User: I have a nanobody designed against a PepSY domain-containing protein from Methylobacterium. How does it sit on its target?

Target: MTGPIRLATITALFVAATAMPARADRAPNAEERTAIEKKLQSEGYTAWESIELEDSGVWEIDDAVGKDGKKYDLRLKSGTYEITDRKAD

Starting nanobody: QVQLQESGGGLVQAGGSLRLSCVASGRDANINTVVWFRQAPGKERKFVAAITGGGTYYAESVKGRFTISRDNAKNTVHLQMNSLKPEDTAVYYCHSGSGGLRDGYWGKGTQVTVSS

In silico complex, binder last:
Amino acid sequence: MTGPIRLATITALFVAATAMPARADRAPNAEERTAIEKKLQSEGYTAWESIELEDSGVWEIDDAVGKDGKKYDLRLKSGTYEITDRKAD
Amino acid sequence: QVQLQESGGGLVQAGGSLRLSCVASGRDANINTVVWFRQAPGKERKFVAAITGGGTYYAESVKGRFTISRDNAKNTVHLQMNSLKPEDTAVYYCHSGSGGLRDGYWGKGTQVTVSS
């Protein structure tokens, strides 16, 4: 008796069929998300609400929780992901 | 797919202690980064404590009273809460992931009630 051939793990894809508003910002793709998250973790941020790329090419990180337990809004440079601005929330 | 379950909540008198657990299960479950939040009725969710690969972190209001720890063998993170105060009353949630709160996984929460 052989079990059925298991297909490669396929992450369930939820396709939102609703119309999206006209874009001003977009979410990171997988490579961008990994790099940004590593950068945030290396700087001591433990959690964040969102990561979005503005049309300007600047990354916006909302409500990043720092080492002091406080929330900050961060802006990161495209390409290098250097933190260029930090504003207390 | 990771599933998180909190436990250890309950009713306790001020000055008492509780130990919360956050158990991760499922394929590829891990607890490298776990963050505890709490939410009192009508209030925003507030950071409590985090454990990451880089260490442990605490909100100022809980430093010295709460201790977060990880048991990798059981895929469990604990939050030891000592010297509890009525203002610690909240539903406590754990989150596991790489840090993004709209990504990763949340537990269902466990109620902590501290009476005076």
């Amino acid at each position: 008796m052989t079990g059925p051939i298991r297909l490669a793990t396929i992450t369930a894809l939820f396709v939102a069929a609703t119309a999206m508003p006209a874009r001003a910002d977009r979410a990171p793709n997988a490579e961008e998300r990994t790099a940004i998250e590593k950068k945030l973790q290396s700087e001591g941020y433990t959690a964040w609400e969102s990561i979005e790329l503005e049309d300007s090419g600047v990354w916006e990180i909302d409500d990043a929780v720092g080492k002091d337990g406080k929330k900050y809004d961060l802006r990161l440079k495209s390409g290098t992901y250097e933190i260029t601005d930090r504003k207390a929330d | 797919q990771v599933q998180l379950q909190e436990s250890g909540g309950g009713l306790v008198q001020a000055g008492g202690s509780l130990r919360l657990s956050c158990v991760a299960s499922g394929r590829d479950a891990n607890i490298n980064t776990v963050v505890w939040f709490r939410q009192a009725p009508g209030k925003e969710r507030k950071f409590v404590a985090a454990i990451t690969g880089g260490g442990t972190y605490y909100a100022e209001s809980v430093k010295g009273r709460f201790t977060i720890s990880r048991d990798n063998a059981k895929n469990t993170v604990h939050l030891q809460m000592n010297s509890l105060k009525p203002e610690d009353t909240a539903v406590y949630y754990c989150h596991s992931g790489s840090g993004g709160l709209r990504d990763g996984y949340w537990g269902k929460g466990t109620q902590v009630t501290v009476s005076s």

Reply: All structures and binding effects here are computed predictions, not laboratory measurements. Numbering runs sequentially along each chain, without an antibody scheme.

In the binder's CDR3, G99 and L101 form backbone-to-backbone hydrogen bonds with target strand residue W48, and L101 rests against target A47 and W48. Binder R102 makes a salt bridge with target E49. At the target's helix, binder S98 hydrogen-bonds to E37 and, through its backbone, to Q41, while binder D103 pairs with target R33 near the like-charged E37. In CDR2, A50 and Y57 cover target T46, with Y57 also reaching K67. Framework F47 lies against target V65 and G69.

User: Calling the best design so far the parent, what does Y58→D/G99→E/R102→M do?

Reply: This mutant scores far below the parent. Binder Y58 in CDR2 grazes target D68 and G69, G99 bonds to W48, and R102 pairs with E49. Adding acids and removing a positive charge may be unfavorable near these acidic target residues, but the mutant cannot be placed reliably, and no substitution can be blamed individually.

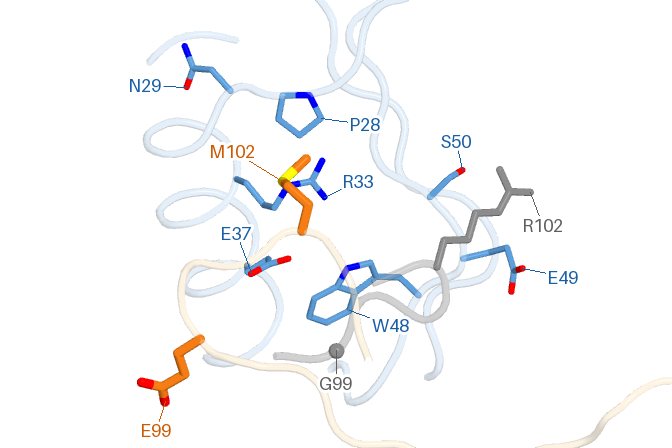
R102→M and G99→E are laid onto the parent's pose near target E37, W48 and E49, with old side chains gray, new ones orange and target residues blue. The close-ups each come from a single predicted structure, whose polar contacts are dashed; only those that persist from model to model count as bonds in the text.

User: What about T52→S in CDR2?

Reply: It is predicted to impair binding severely. Binder T52 only brushes target T46, yet with serine no dependable complex emerges. So light a contact does not explain the result; perhaps threonine's extra methyl group helps shape the loop.

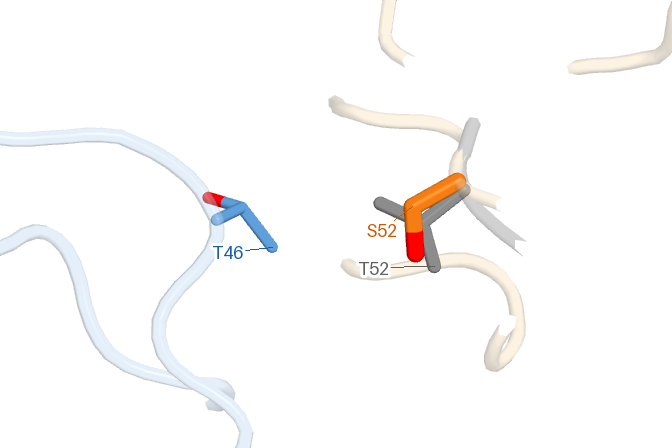
T52→S is shown beside target T46.

User: And Y57→E, in the same loop?

Reply: The modelled interface deteriorates sharply. The parent's tyrosine lies against target T46 and K67, whereas the mutant has no clear binding position. Glutamate could in principle pair with lysine, so the result suggests that the ring's broad surface matters more here than an opposite charge.

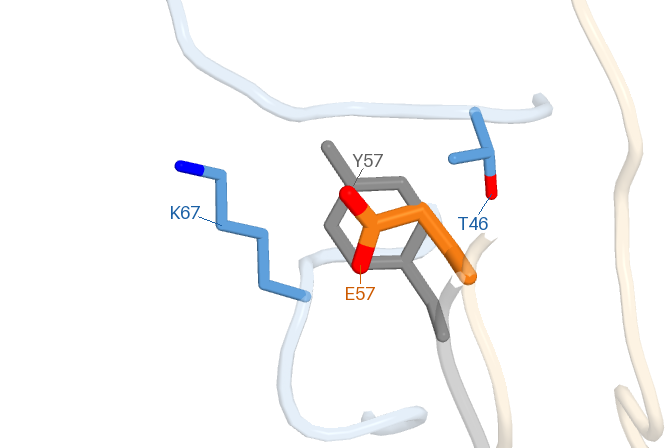
Y57→E is shown with target T46 and K67.

User: How does Y57→F/S98→P/G99→Y fare?

Reply: It scores well below the parent, and its placement is uncertain. Phenylalanine retains the ring that meets target T46 and K67, but proline removes S98's hydroxyl and backbone NH beside the target helix, and tyrosine adds bulk where G99 approaches target W48. Any of the three could contribute.

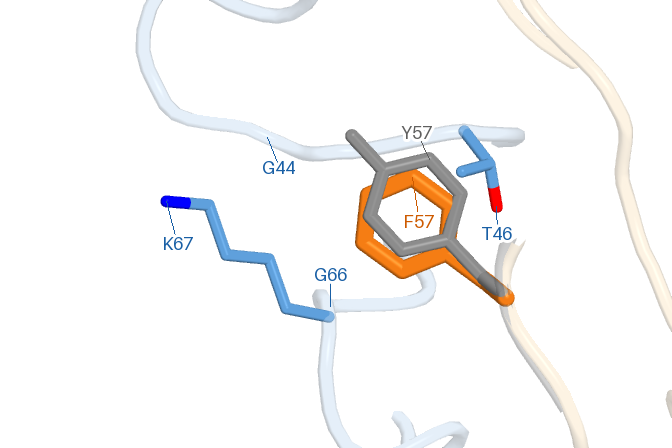
Y57→F is laid onto the parent's pose near target T46 and K67.

User: What happens with S98→N alone, in CDR3?

Reply: This is predicted to improve binding greatly, and the mutant becomes the parent. Asparagine keeps the backbone hydrogen bond to target Q41 but loses serine's bond to E37, so the contacts do not account for the gain. A small polar amide may suit the loop's conformation beside this polar helix.

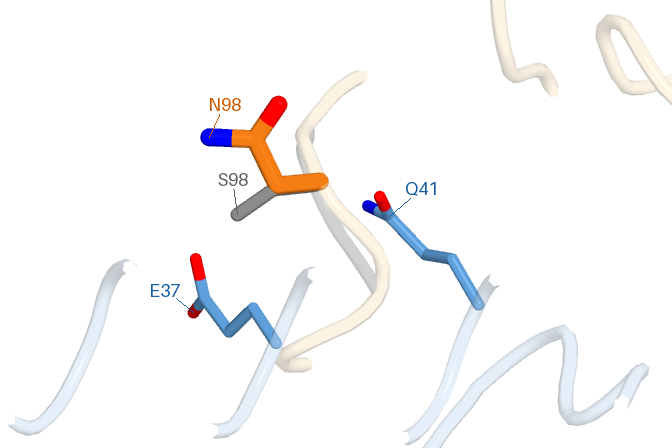
S98→N is shown next to target E37 and Q41.

User: What does T33→D/Y57→K/G100→D do to that parent?

Reply: The modelled interface deteriorates badly, leaving no trustworthy arrangement. In the parent, CDR1 residue T33 skims target T46, and CDR3 residue G100 skims W48. The mutant puts acids at both sites and replaces the Y57 ring with a positive charge near target K67. These effects cannot be separated.

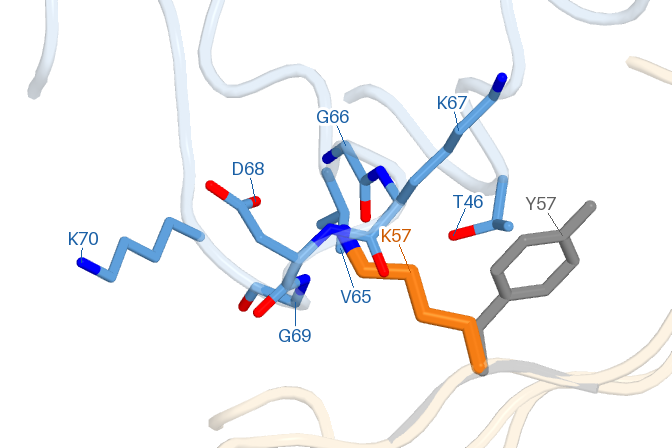
Y57→K is overlaid on the parent's pose among target T46, K67 and D68.

User: How about N98→L?

Reply: Leucine scores far below asparagine. Binder N98 bonds through its backbone to target Q41, and although leucine has the same backbone groups, the mutant finds no convincing placement. Since serine and asparagine both support a complex, this site probably prefers a compact polar side chain to a hydrophobic one.

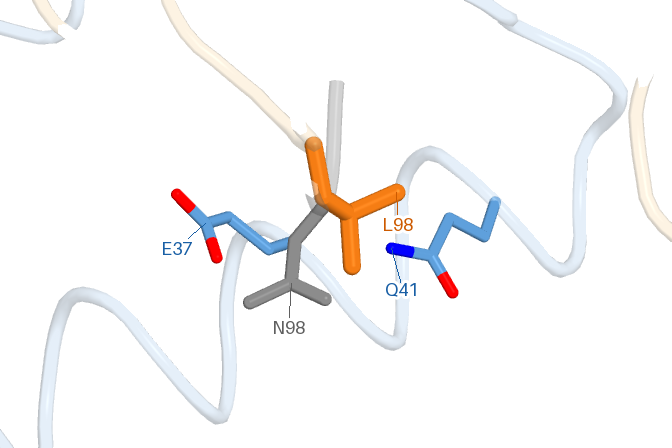
N98→L is shown with target E37 and Q41.

User: And G100→L in CDR3?

Reply: It is predicted to impair binding heavily. Where glycine only grazes target W48, leucine presses against target R33, W48 and S50, but binder N98 loses its backbone bond to Q41. The added bulk seems to shift the loop, gaining local contact at the expense of a neighboring anchor.

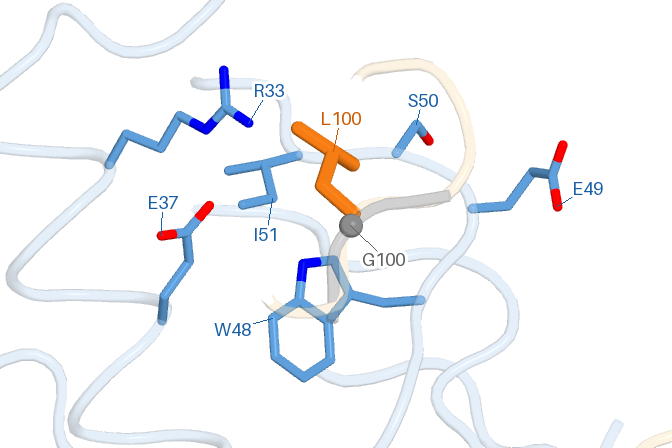
G100→L is shown among target R33, W48 and S50.

User: What comes of T33→R in the binder's CDR1?

Reply: The modelled interface improves, and this substitution joins N98 in the parent. Threonine hardly reaches target T46, while arginine hydrogen-bonds to that residue's backbone. Its length and hydrogen-bond donors plausibly let it reach a carbonyl that threonine cannot.

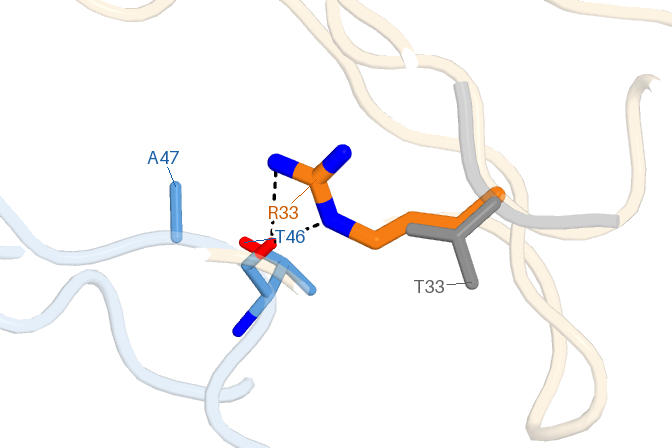
Binder T33→R is shown beside target T46 and A47.

User: What about G99→F in CDR3?

Reply: This mutant scores far below the parent, with no reliable bound arrangement. Binder G99 bonds directly to the backbone of target W48, a close approach that may leave no room for a large side chain. That fits the earlier glutamate and tyrosine mutants, and here the position is changed alone.

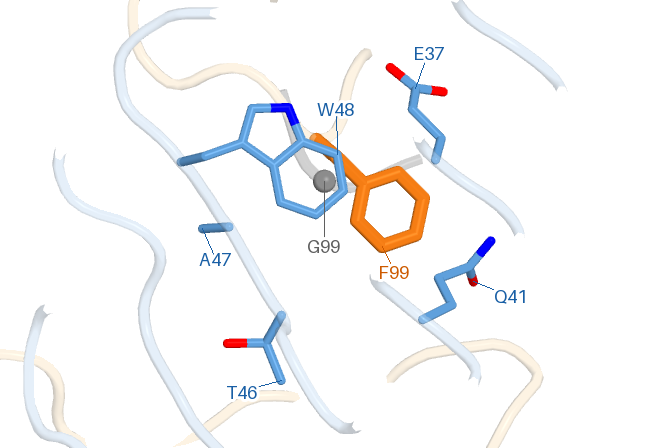
G99→F is shown near target Q41, A47 and W48.

User: How does D103→E, further along CDR3, compare?

Reply: Predicted binding is essentially unchanged, so the parent keeps aspartate. Either acid forms a salt bridge with target R33 and sits near the negative E37. The extra methylene apparently does little to that balance of attraction and repulsion.

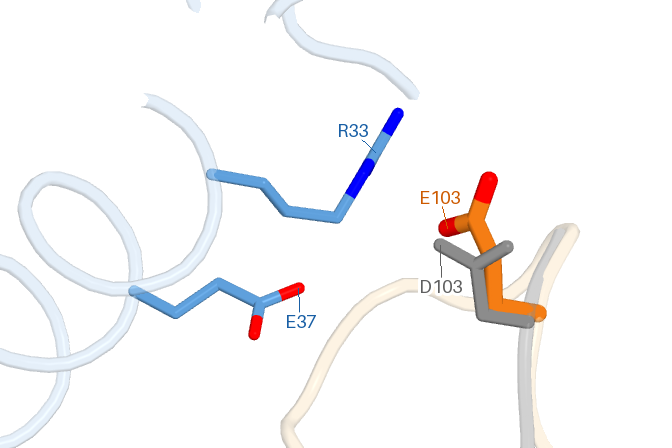
D103→E is shown with target R33 and E37.

User: And the combination G54→E/R102→Q/D103→E?

Reply: It scores above the parent, and all three substitutions are carried forward. Position 54 in CDR2 has no steady target contact before or after. Binder Q102 gives up arginine's salt bridge with target E49 but keeps a hydrogen bond to its backbone and rests against it. Binder E103 retains the salt bridge with target R33 and now also lies against that residue.

Elsewhere, the binder's own R33 comes to rest on target Q41 and bonds to the backbone of Y45. D103→E alone is neutral, so the gain presumably involves the other substitutions, separately or in combination.

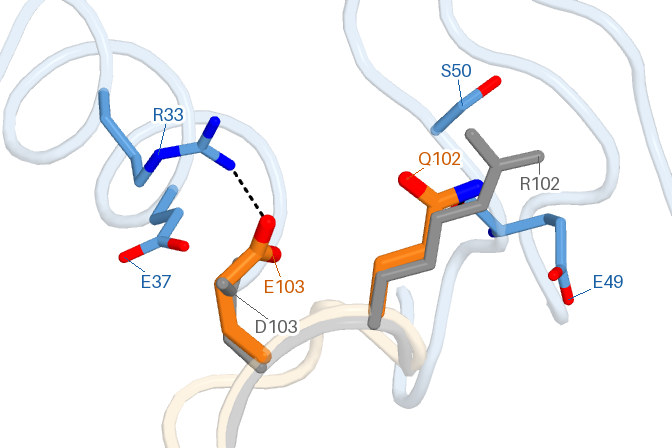
D103→E and R102→Q are shown with target R33, E37 and E49.

User: What does E103→N do?

Reply: It scores about level with the parent, which retains glutamate. Asparagine replaces the salt bridge and packing at target R33 with a hydrogen bond, and removes the negative charge near E37. Weaker attraction and relieved repulsion may roughly cancel.

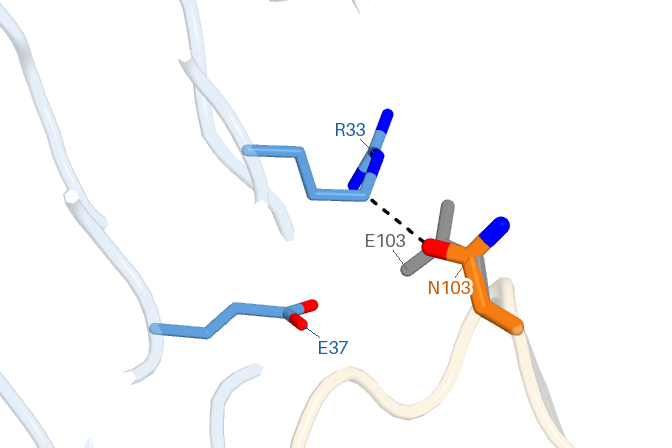
E103→N is shown beside target R33 and E37.

User: What about R33→K on the binder?

Reply: Lysine is predicted to impair binding markedly. Arginine leans on target Q41 and bonds to the Y45 backbone, whereas lysine bonds to the T46 backbone instead. Positive charge alone appears insufficient, and arginine's flat guanidinium group may fit this spot better. Arginine also bonds to T46 in an earlier parent, so that contact is unlikely to be harmful in itself.

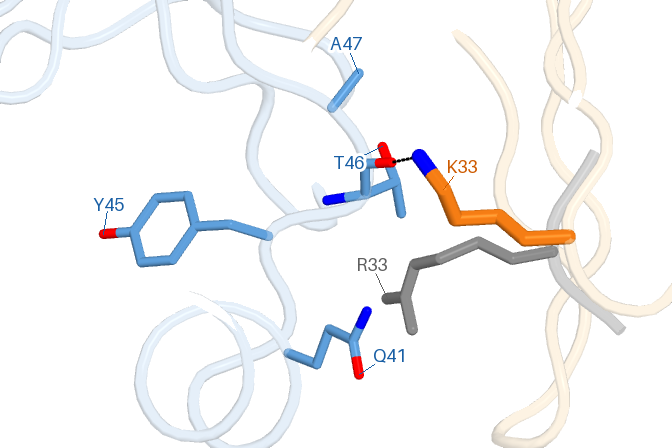
Binder R33→K is shown with target Q41, Y45 and T46.

User: How does V35→F in CDR1 turn out?

Reply: The modelled interface deteriorates steeply. Valine lightly touches target T46 and A47, and phenylalanine contacts both more fully. However, binder R33 loses its bond to the target Y45 backbone, and binder A50 loses its contact with T46. Binder E103 no longer sits near target E37, but any relief appears insufficient. The ring probably wedges the surfaces out of register.

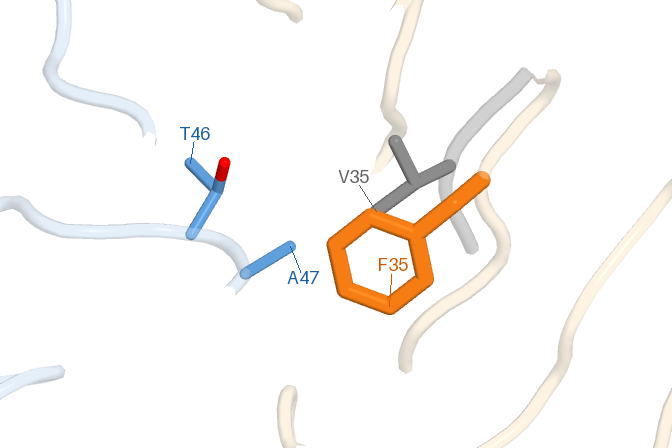
V35→F is shown against target T46 and A47.

User: And R33→Y/Y58→R/N98→I?

Reply: That mutant scores far below the parent and cannot be positioned with confidence. It removes the arginine that meets target Q41 and Y45, changes the tyrosine bordering D68 and G69, and makes position 98 hydrophobic beside Q41. The single mutants at binder positions 33 and 98 make both suspects, though nothing here isolates a cause.

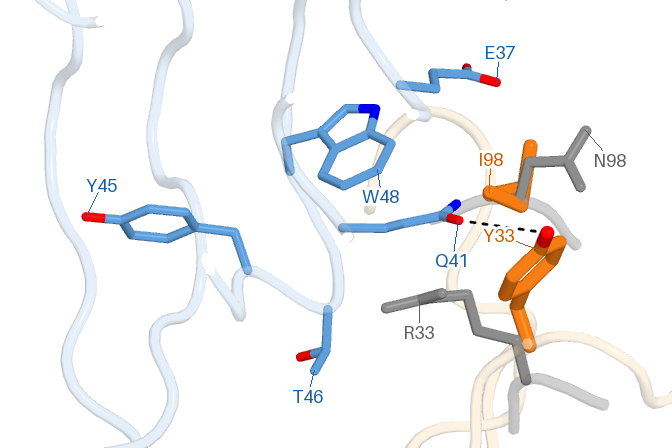
Binder N98→I and R33→Y are shown near target E37, Q41 and Y45.

User: Which design comes out best overall, and what does this target want from a binder?

Reply: The best carries T33→R/G54→E/S98→N/R102→Q/D103→E. It scores far above the starting design, and its interface is confidently predicted.

Final nanobody: QVQLQESGGGLVQAGGSLRLSCVASGRDANINRVVWFRQAPGKERKFVAAITGEGTYYAESVKGRFTISRDNAKNTVHLQMNSLKPEDTAVYYCHSGNGGLQEGYWGKGTQVTVSS

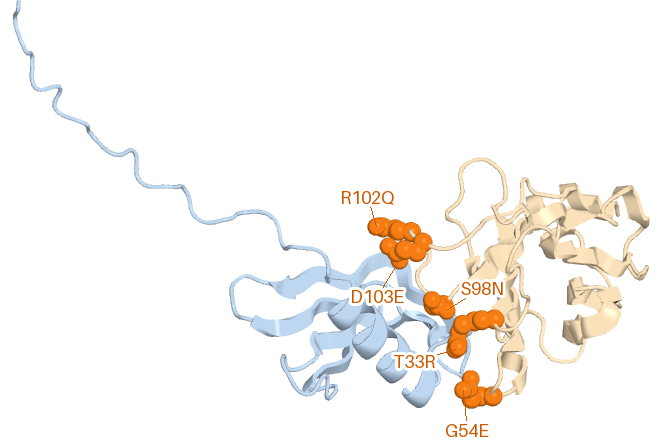
The final complex is shown with the target pale blue, the binder pale orange and side chains that differ from the start as orange spheres.

The predictions favor a CDR3 whose backbone pairs with target W48 through G99 and L101, with glycine kept at 99 and 100 and leucine covering target A47 and W48. They favor asparagine at binder position 98 beside target Q41, and arginine at binder position 33 reaching Q41 and the Y45 backbone. Binder Y57 and A50 supply an aromatic ring and a small side chain over target T46, and threonine is preferred at 52. From the framework, F47 covers target V65 and G69, and R45 forms a salt bridge with E49 in the final model.

Charge looks more negotiable at binder positions 102 and 103: glutamine serves beside target E49 in the final combination, and either an acid or asparagine serves beside target R33. The predictions disfavor bulk at binder positions 35, 99 and 100, a hydrophobic residue at 98, a charged replacement for Y57, and lysine at 33. Above all, they disfavor extra packing that costs the surrounding backbone hydrogen bonds.